Engineer: This site offers a binder mostly proline rings, aliphatic side chains and aromatics, with a few charges among them. How do we cover that largely nonpolar surface while satisfying its polar groups?

The target is an Immunity protein 35 domain-containing protein from Actinoallomurus: MFQDGFPASGFGNTIQTGESVTAHLEALAERLREEGWYAQVIVSEGQAALLRVVNPLAPPLNDDLSLRQDQAGLWWFCWSFGDRIAHVDNLDIAAARITQVLGYPER

The starting binder is a nanobody: EVQLVESGGGLVQPGRSLTLSCAASGFPVSEWYMGWYRQAPGKQRELVAAIIDDVIGYADSVKGRFTISRDNAKNSIYLQMNSLRPEDTALYYCAASELDDLDYKYWGQGTQVTVSS

Predicted starting complex, target first:
Amino acid sequence: MFQDGFPASGFGNTIQTGESVTAHLEALAERLREEGWYAQVIVSEGQAALLRVVNPLAPPLNDDLSLRQDQAGLWWFCWSFGDRIAHVDNLDIAAARITQVLGYPER
Amino acid sequence: EVQLVESGGGLVQPGRSLTLSCAASGFPVSEWYMGWYRQAPGKQRELVAAIIDDVIGYADSVKGRFTISRDNAKNSIYLQMNSLRPEDTALYYCAASELDDLDYKYWGQGTQVTVSS
């Protein structure tokens, strides 16, 4: 049974196992689904988990998001091309920035 | 091979309803992006409605009047079109994309819907 293991602000990027990465991606996925995005965590054997996000009104506007750790040990949601989206503790900021790039999905 | 075959178009009076069907073969409709597009003469093709997994989206111009649905057993999608208006007149296309290649769409040949007095 997975528990929400996100620590206090400023330390939410401390390393956890692959289960913690999946939990962060799933939290963002649920936040995005509330706004009409297609968002599904993809887990493949031997591969890091990704979050596929698709604008159903414009399917070419999509990306597979990842989690990456910076030099200070902080965890970020990142675009497939490597640029950071938001700190994992900031789901609202992540969703807003995803919307800025991939457009607005159907409400 | 991937094929999409639309049906159900016709001539109807304003305010009436039509149901369009798209029979798909070569892939399972439950696992792909599926959508209805339309193109009026002299205009660009535009999205009407789309379905991916259990997420549905509509263009603003049809929201509340049109409903997209999927029947996995018949491997088909549908567009219920209510309260039709003359501006809904267009050639309606079914489209499909693999989730791994959303830049590429397969298209049907289209079915004509004409809304006129």
């Amino acid at each position: 049974m997975f528990q929400d293991g996100f620590p206090a602000s400023g330390f939410g990027n401390t390393i956890q196992t692959g289960e913690s990465v999946t939990a962060h991606l799933e939290a963002l996925a649920e936040r995005l689904r509330e706004e009409g995005w297609y968002a599904q965590v993809i887990v493949s054997e031997g591969q890091a988990a990704l979050l596929r996000v698709v604008n159903p009104l414009a399917p070419p506007l999509n990306d597979d998001l990842s989690l990456r750790q910076d030099q200070a040990g902080l965890w970020w949601f990142c675009w497939s091309f490597g640029d950071r989206i938001a700190h994992v503790d900031n789901l609202d900021i992540a969703a807003a920035r995803i919307t800025q790039v991939l457009g607005y999905p159907e409400r | 091979e991937v094929q999409l075959v639309e049906s159900g178009g016709g001539l109807v009076q304003p305010g009436r309803s039509l149901t369009l069907s798209c029979a798909a073969s070569g892939f399972p409709v439950s696992e792909w992006y599926m959508g209805w597009y339309r193109q009026a003469p002299g205009k660009q093709r535009e999205l009407v409605a789309a379905i991916i997994d259990d997420v549905i989206g509509y263009a603003d111009s049809v929201k509340g009047r049109f409903t997209i649905s999927r029947d996995n057993a018949k491997n088909s999608i549908y567009l219920q079109m209510n309260s039709l208006r003359p501006e809904d007149t267009a050639l309606y296309y079914c489209a499909a994309s693999e989730l791994d290649d959303l830049d590429y769409k397969y298209w049907g040949q289209g079915t004509q819907v004409t809304v006129s007095s």

Analyst: Every structure and binding outcome here is computed rather than measured. Numbering runs sequentially along each chain, without an antibody scheme.

Engineer: In which direction does Y104H, in the binder's CDR3 loop, push binding?

Analyst: Nowhere; predicted binding stays about the same. Neither tyrosine nor histidine keeps a lasting contact with the target, so there is apparently little to lose or gain. The starting design remains our template, the best so far, on which each variant is built and against which it is judged.

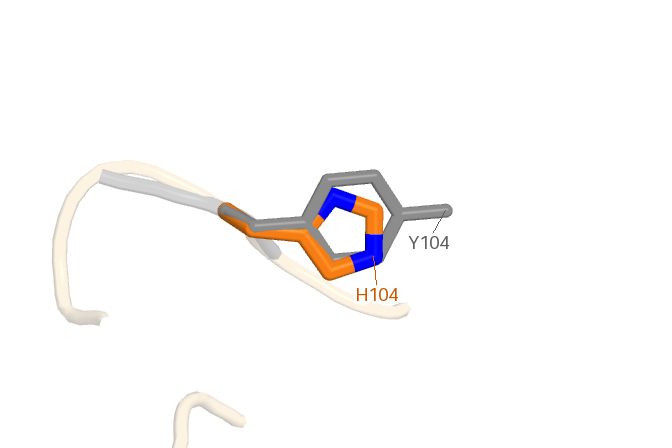
Y104H, with the old side chain gray and the new orange; target residues, blue in other close-ups, are too distant to appear. Throughout, dashed lines are the polar contacts of just the one model drawn; the text counts only contacts that most of the models share.

Engineer: Explain what D53G in CDR2 does to binding.

Analyst: It enhances predicted binding. Aspartate rests against target Tyr38, whereas glycine only grazes it. Removing a carboxylate from beside that ring may spare the cost of shedding water, or glycine may let the loop turn more easily. D53G joins the template.

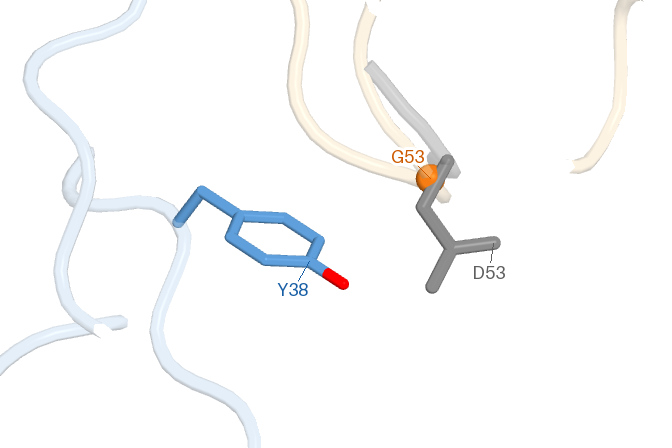
D53G beside target Tyr38.

Engineer: True or false: compared with the template, I52R changes binding very little.

Analyst: False; predicted binding deteriorates sharply. This CDR2 isoleucine sits against target Tyr38 and Val54. Arginine yields no reliable bound arrangement, plausibly because a long, charged side chain suits that nonpolar patch poorly.

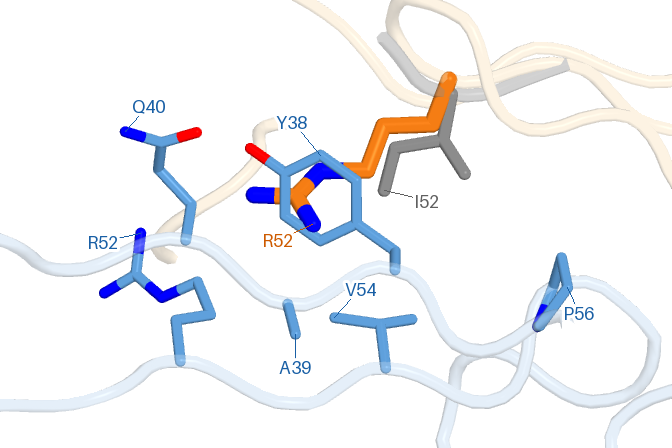
I52R laid onto the template's pose, near target Tyr38, Arg52, Val54 and Pro56.

Engineer: I'm worried Y33V, D100E and D103Y together might wreck binding. Should I be?

Analyst: Yes, binding is predicted to worsen greatly. In the template, CDR1's Tyr33 lies against target Pro56 and Pro59 and hydrogen-bonds to the Pro56 backbone. In CDR3, Asp100 forms a salt bridge with target Arg52, and Asp103 brushes target Pro60. The variant cannot be placed with confidence, and no single mutation can take the blame.

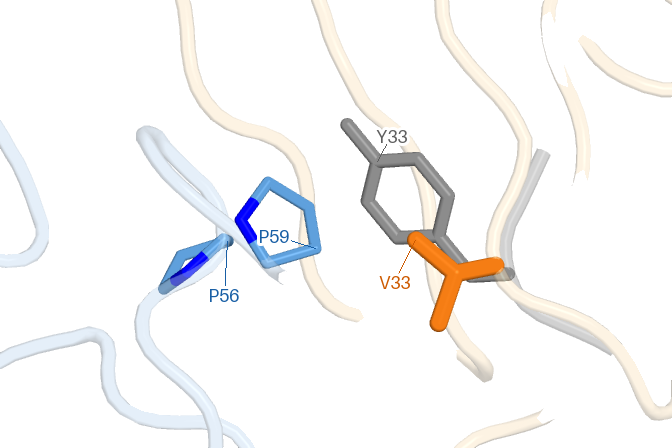
Y33V with target Pro56 and Pro59.

Engineer: Rate D103G alone as a modification.

Analyst: Very harmful, by prediction, leaving no dependable model of the complex. Aspartate's faint contact with target Pro60 doesn't explain so large a loss. Perhaps it supports the shape of CDR3, which glycine would loosen.

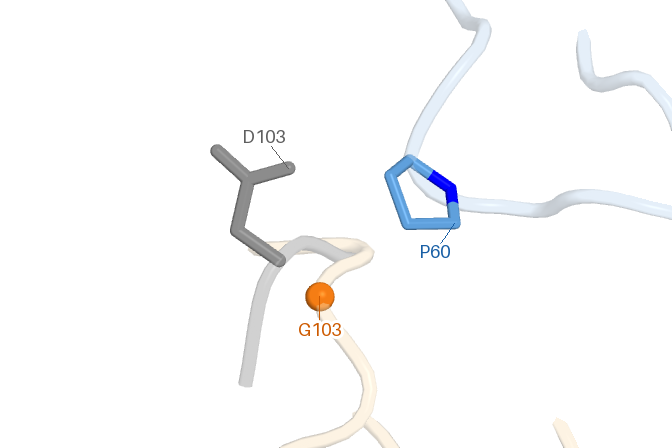
D103G near target Pro60.

Engineer: Which way does A50V in CDR2 move binding?

Analyst: Neither way appreciably, in the model. Valine settles against target Pro56, which alanine hardly reaches, but binder Tyr33 loses both its packing and its backbone hydrogen bond there. Gain and loss may cancel, and the template keeps alanine.

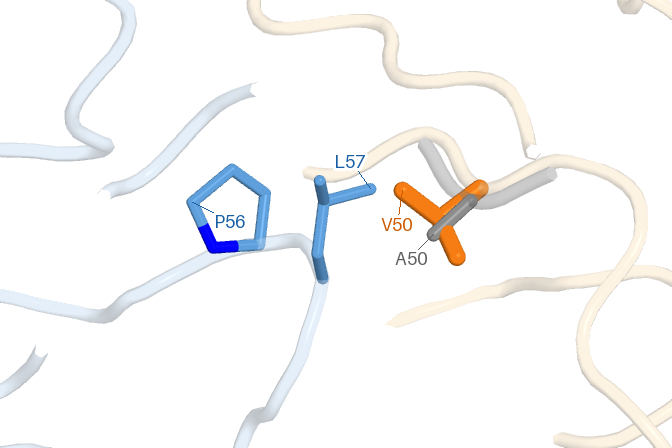
A50V with target Pro56 and Leu57.

Engineer: Explain what A50T, Y58R and D103S do together.

Analyst: They severely impair predicted binding, and no trustworthy pose emerges. The original binder residues only skim target Pro56, Leu57 and Pro60, respectively. Losing binder Asp103 is a suspect, given D103G, but either CDR2 mutation could contribute.

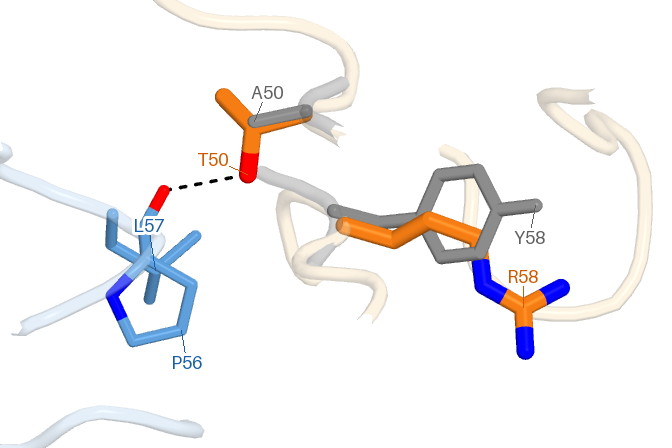
A50T and Y58R near target Pro56 and Leu57.

Engineer: True or false: Y33W makes little difference to binding.

Analyst: False; modelled binding improves. Tryptophan keeps the hydrogen bond to target Pro56's backbone and the packing against Pro59, while binder Ile52 takes over packing against Pro56. The broader ring, still bearing a hydrogen-bond donor, may fit this proline-rich loop better. Y33W is carried forward.

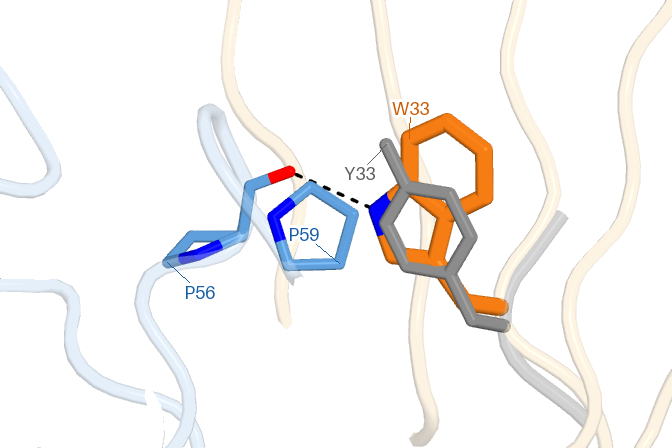
Y33W beside target Pro56 and Pro59.

Engineer: Should I worry about combining V55T, D103N and K105F?

Analyst: No, the combination is expected to enhance binding, and all three enter the template. In CDR3, Phe105 lies against target Pro59 and Pro60, which lysine scarcely reaches, and Asn103 grazes Pro60 as aspartate does. In CDR2, Thr55 keeps valine's contacts with target Tyr38 and Pro56 but loses Trp37, while binder Ile52 comes off Pro56. Aromatic rings pair well with prolines, making Phe105 a plausible contributor, though its effect isn't isolated.

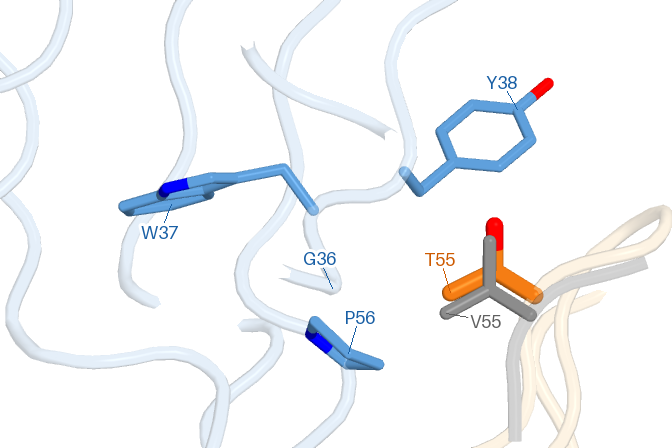
V55T among target Gly36, Trp37, Tyr38 and Pro56.

Engineer: Rate W33M, I52V and L99I as a set.

Analyst: Most likely very harmful, the prediction says. Methionine still meets target Pro59, but its side chain cannot donate the hydrogen bond to Pro56. The shorter valine keeps target Tyr38 and loses Val54. At CDR3 position 99, both leucine and isoleucine contact Tyr38. Either lost interaction could matter, as could the altered branching.

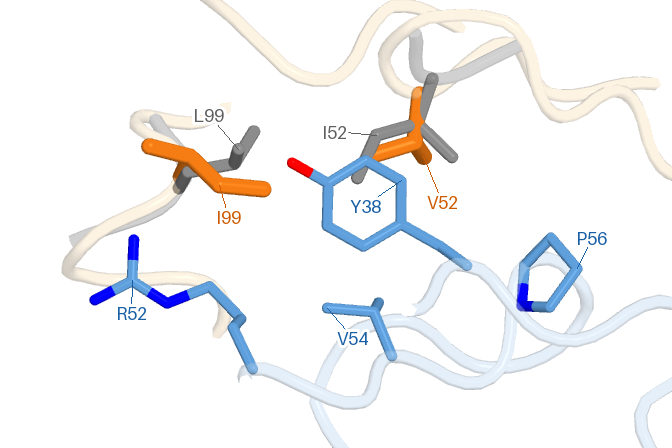
L99I and I52V with target Tyr38, Arg52, Val54 and Pro56.

Engineer: In which direction does A50F push binding?

Analyst: Steeply downward, as computed. Phenylalanine reaches beyond alanine to press on target Pro56 and Leu57, but binder Thr55 loses its hold on target Tyr38 and Pro56. As with valine, added bulk seems to displace a neighbor, here at much greater cost.

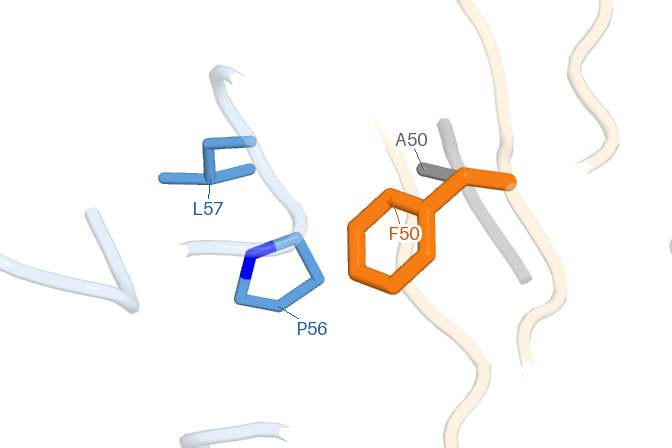
A50F beside target Pro56 and Leu57.

Engineer: Explain the effect of G57A in CDR2.

Analyst: It leaves predicted binding essentially unchanged. Glycine just brushes target Leu57, while alanine's methyl nestles against both Pro56 and Leu57. The extra contact brings no evident benefit, so the template keeps glycine.

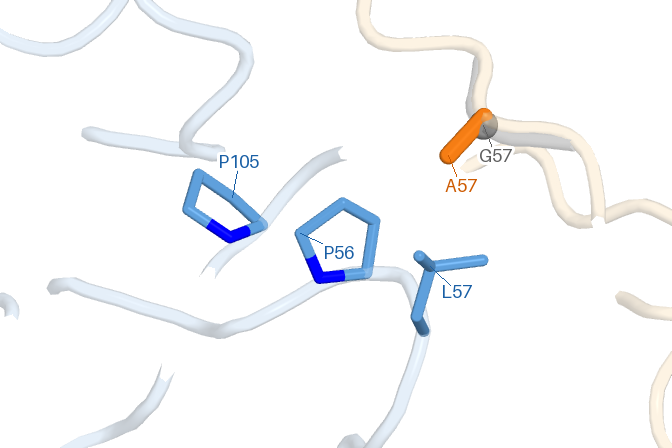
G57A with target Pro56, Leu57 and Pro105.

Engineer: True or false: N103F changes binding very little.

Analyst: False; computed binding deteriorates badly. Phenylalanine makes fuller contact with target Pro60 than asparagine does, so the contacts don't account for this. Together with D103G, it suggests that the loop needs a short polar side chain here.

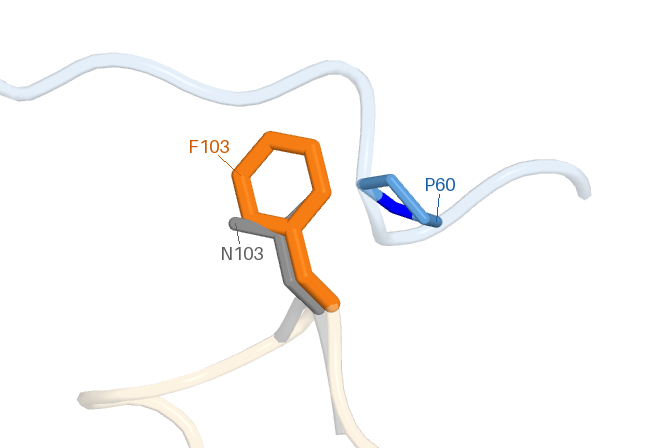
N103F near target Pro60.

Engineer: Should I worry about W33M, A50L and G57I together?

Analyst: Yes, predicted binding is far worse, with no credible placement on the target. Methionine removes the donor to target Pro56's backbone, while two bulky side chains replace tiny ones that skim target Pro56 and Leu57. A lost hydrogen bond and crowding are both plausible, but cannot be separated.

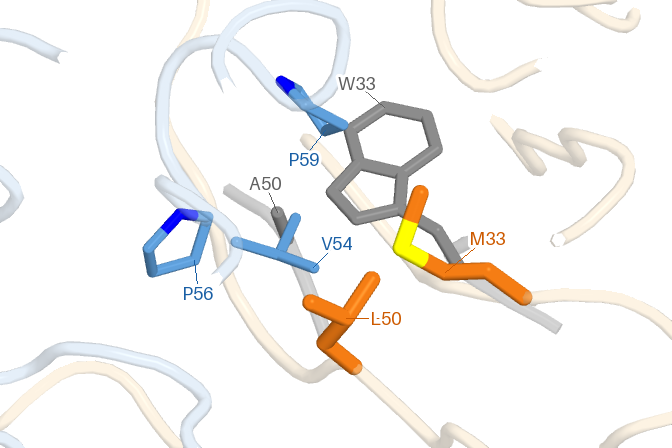
W33M and A50L near target Val54, Pro56 and Pro59.

Engineer: How do you rate W33F, I52L and N103V?

Analyst: Strongly harmful, in the model. Phenylalanine keeps target Pro59 but lacks the hydrogen bond to Pro56. Leucine preserves contact with target Tyr38 and Val54, and valine loses asparagine's light touch on target Pro60. Much of the packing survives, which hints that the lost polar groups matter without singling out either.

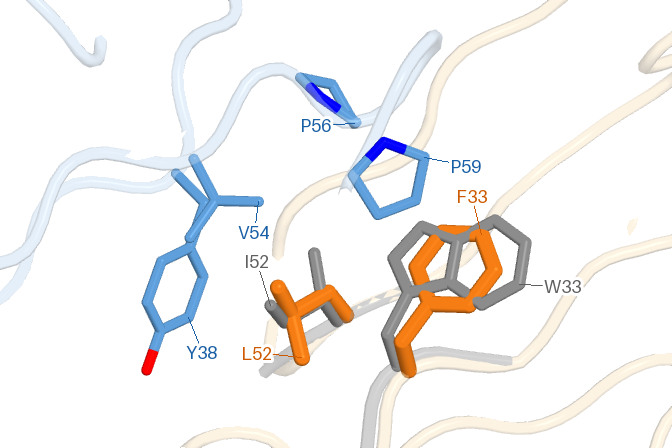
I52L and W33F with target Tyr38, Val54, Pro56 and Pro59.

Engineer: Which way does L99T push binding?

Analyst: Far downward, by prediction. Leucine lies against target Tyr38; with threonine that contact gives way to a backbone hydrogen bond with target Arg52. The new bond apparently cannot repay the loss of nonpolar cover on the ring.

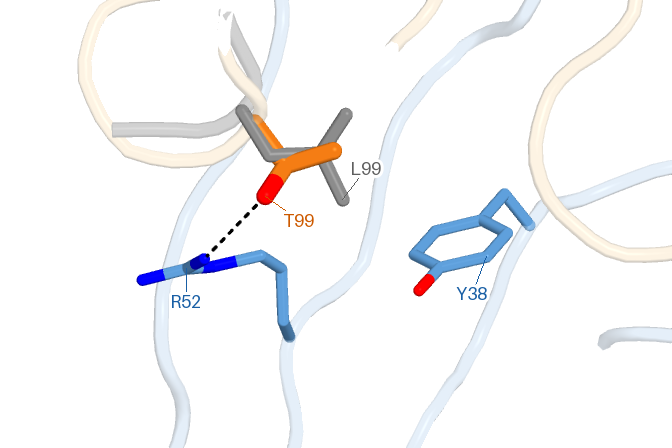
L99T with target Tyr38 and Arg52.

Engineer: Explain what T55S, Y58Q and N103W do to binding.

Analyst: They are predicted to impair it greatly. Serine keeps target Tyr38 and gains a hydrogen bond to Trp37's backbone, but cedes Pro56 to binder Ile52. Binder position 58 still grazes target Leu57, trading a faint contact with Arg107 for one with Glu106. Tryptophan leans more fully on target Pro60, echoing N103F, so it is a suspect, though unproven.

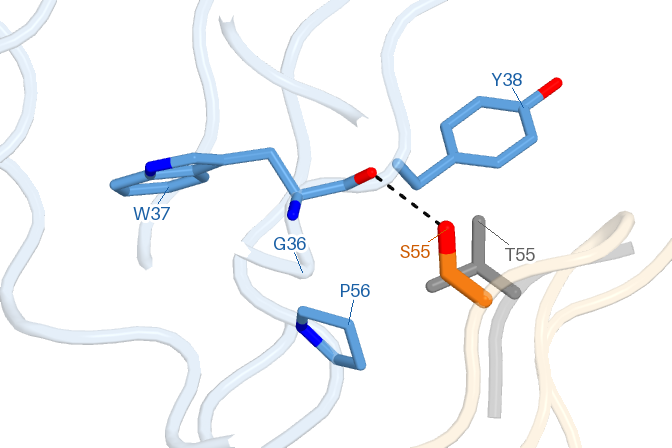
T55S among target Gly36, Trp37, Tyr38 and Pro56.

Engineer: True or false: L99R, D100P and F105Y together change binding very little.

Analyst: False; expected binding falls sharply, and the bound arrangement becomes uncertain. In the template, these positions cover target Tyr38, pair with Arg52 and rest on Pro59 and Pro60, respectively. Arginine brings positive charge near target Arg52 just as proline removes its acidic partner. That could explain the loss, and tyrosine's own effect is unknown.

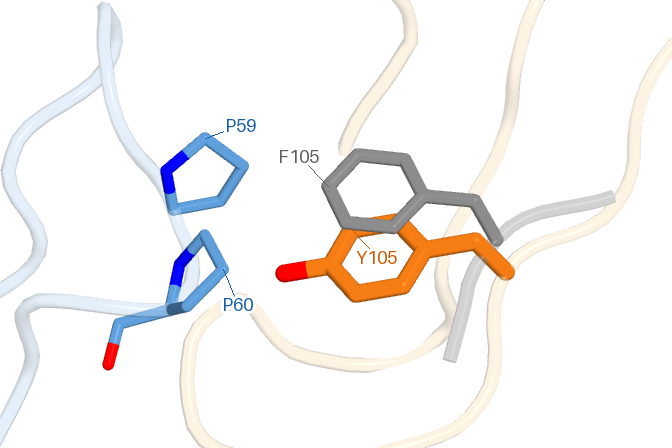
F105Y laid onto the template's pose, near target Pro59 and Pro60.

Engineer: Which design is best overall?

Analyst: The one carrying Y33W, D53G, V55T, D103N and K105F. Its predicted binding is far better than the starting design's, and its interface is modelled with confidence.

Its sequence is: EVQLVESGGGLVQPGRSLTLSCAASGFPVSEWWMGWYRQAPGKQRELVAAIIGDTIGYADSVKGRFTISRDNAKNSIYLQMNSLRPEDTALYYCAASELDDLNYFYWGQGTQVTVSS

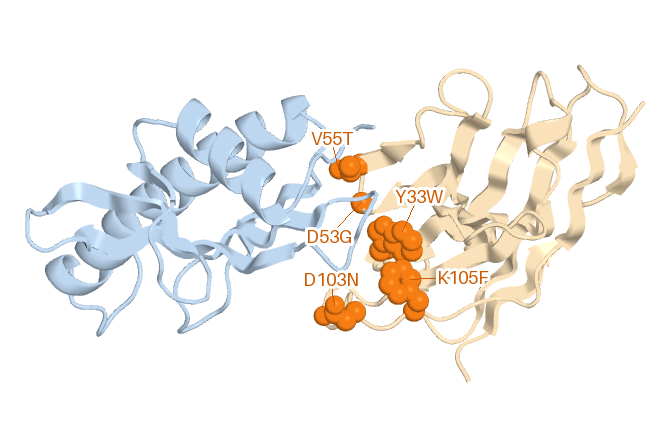
The final complex, target pale blue and binder pale orange, with side chains that differ from the start as orange spheres.

Engineer: What does this target want from a binder?

Analyst: The predictions favor aromatics against its proline-rich loop: binder Trp33 on Pro59, with a hydrogen bond to Pro56's backbone, and binder Phe105 across Pro59 and Pro60. They also favor binder Ile52, Thr55 and Leu99 around target Tyr38, with glycine at binder position 53. Binder Leu102 covers target Val54, Pro59 and Asn62, and binder Asp100 supplies the countercharge to target Arg52. From the binder's framework, Leu47 meets target Leu57, while Asp60 rests on target Arg107 and Lys63 hydrogen-bonds to its backbone.

On the binder, they disfavor arginine at 52, threonine at 99 and a large ring at 50. Position 103 fares best as aspartate or asparagine, despite hardly touching the target. Added contact alone is a poor guide to predicted binding, especially when it costs a neighboring residue its own.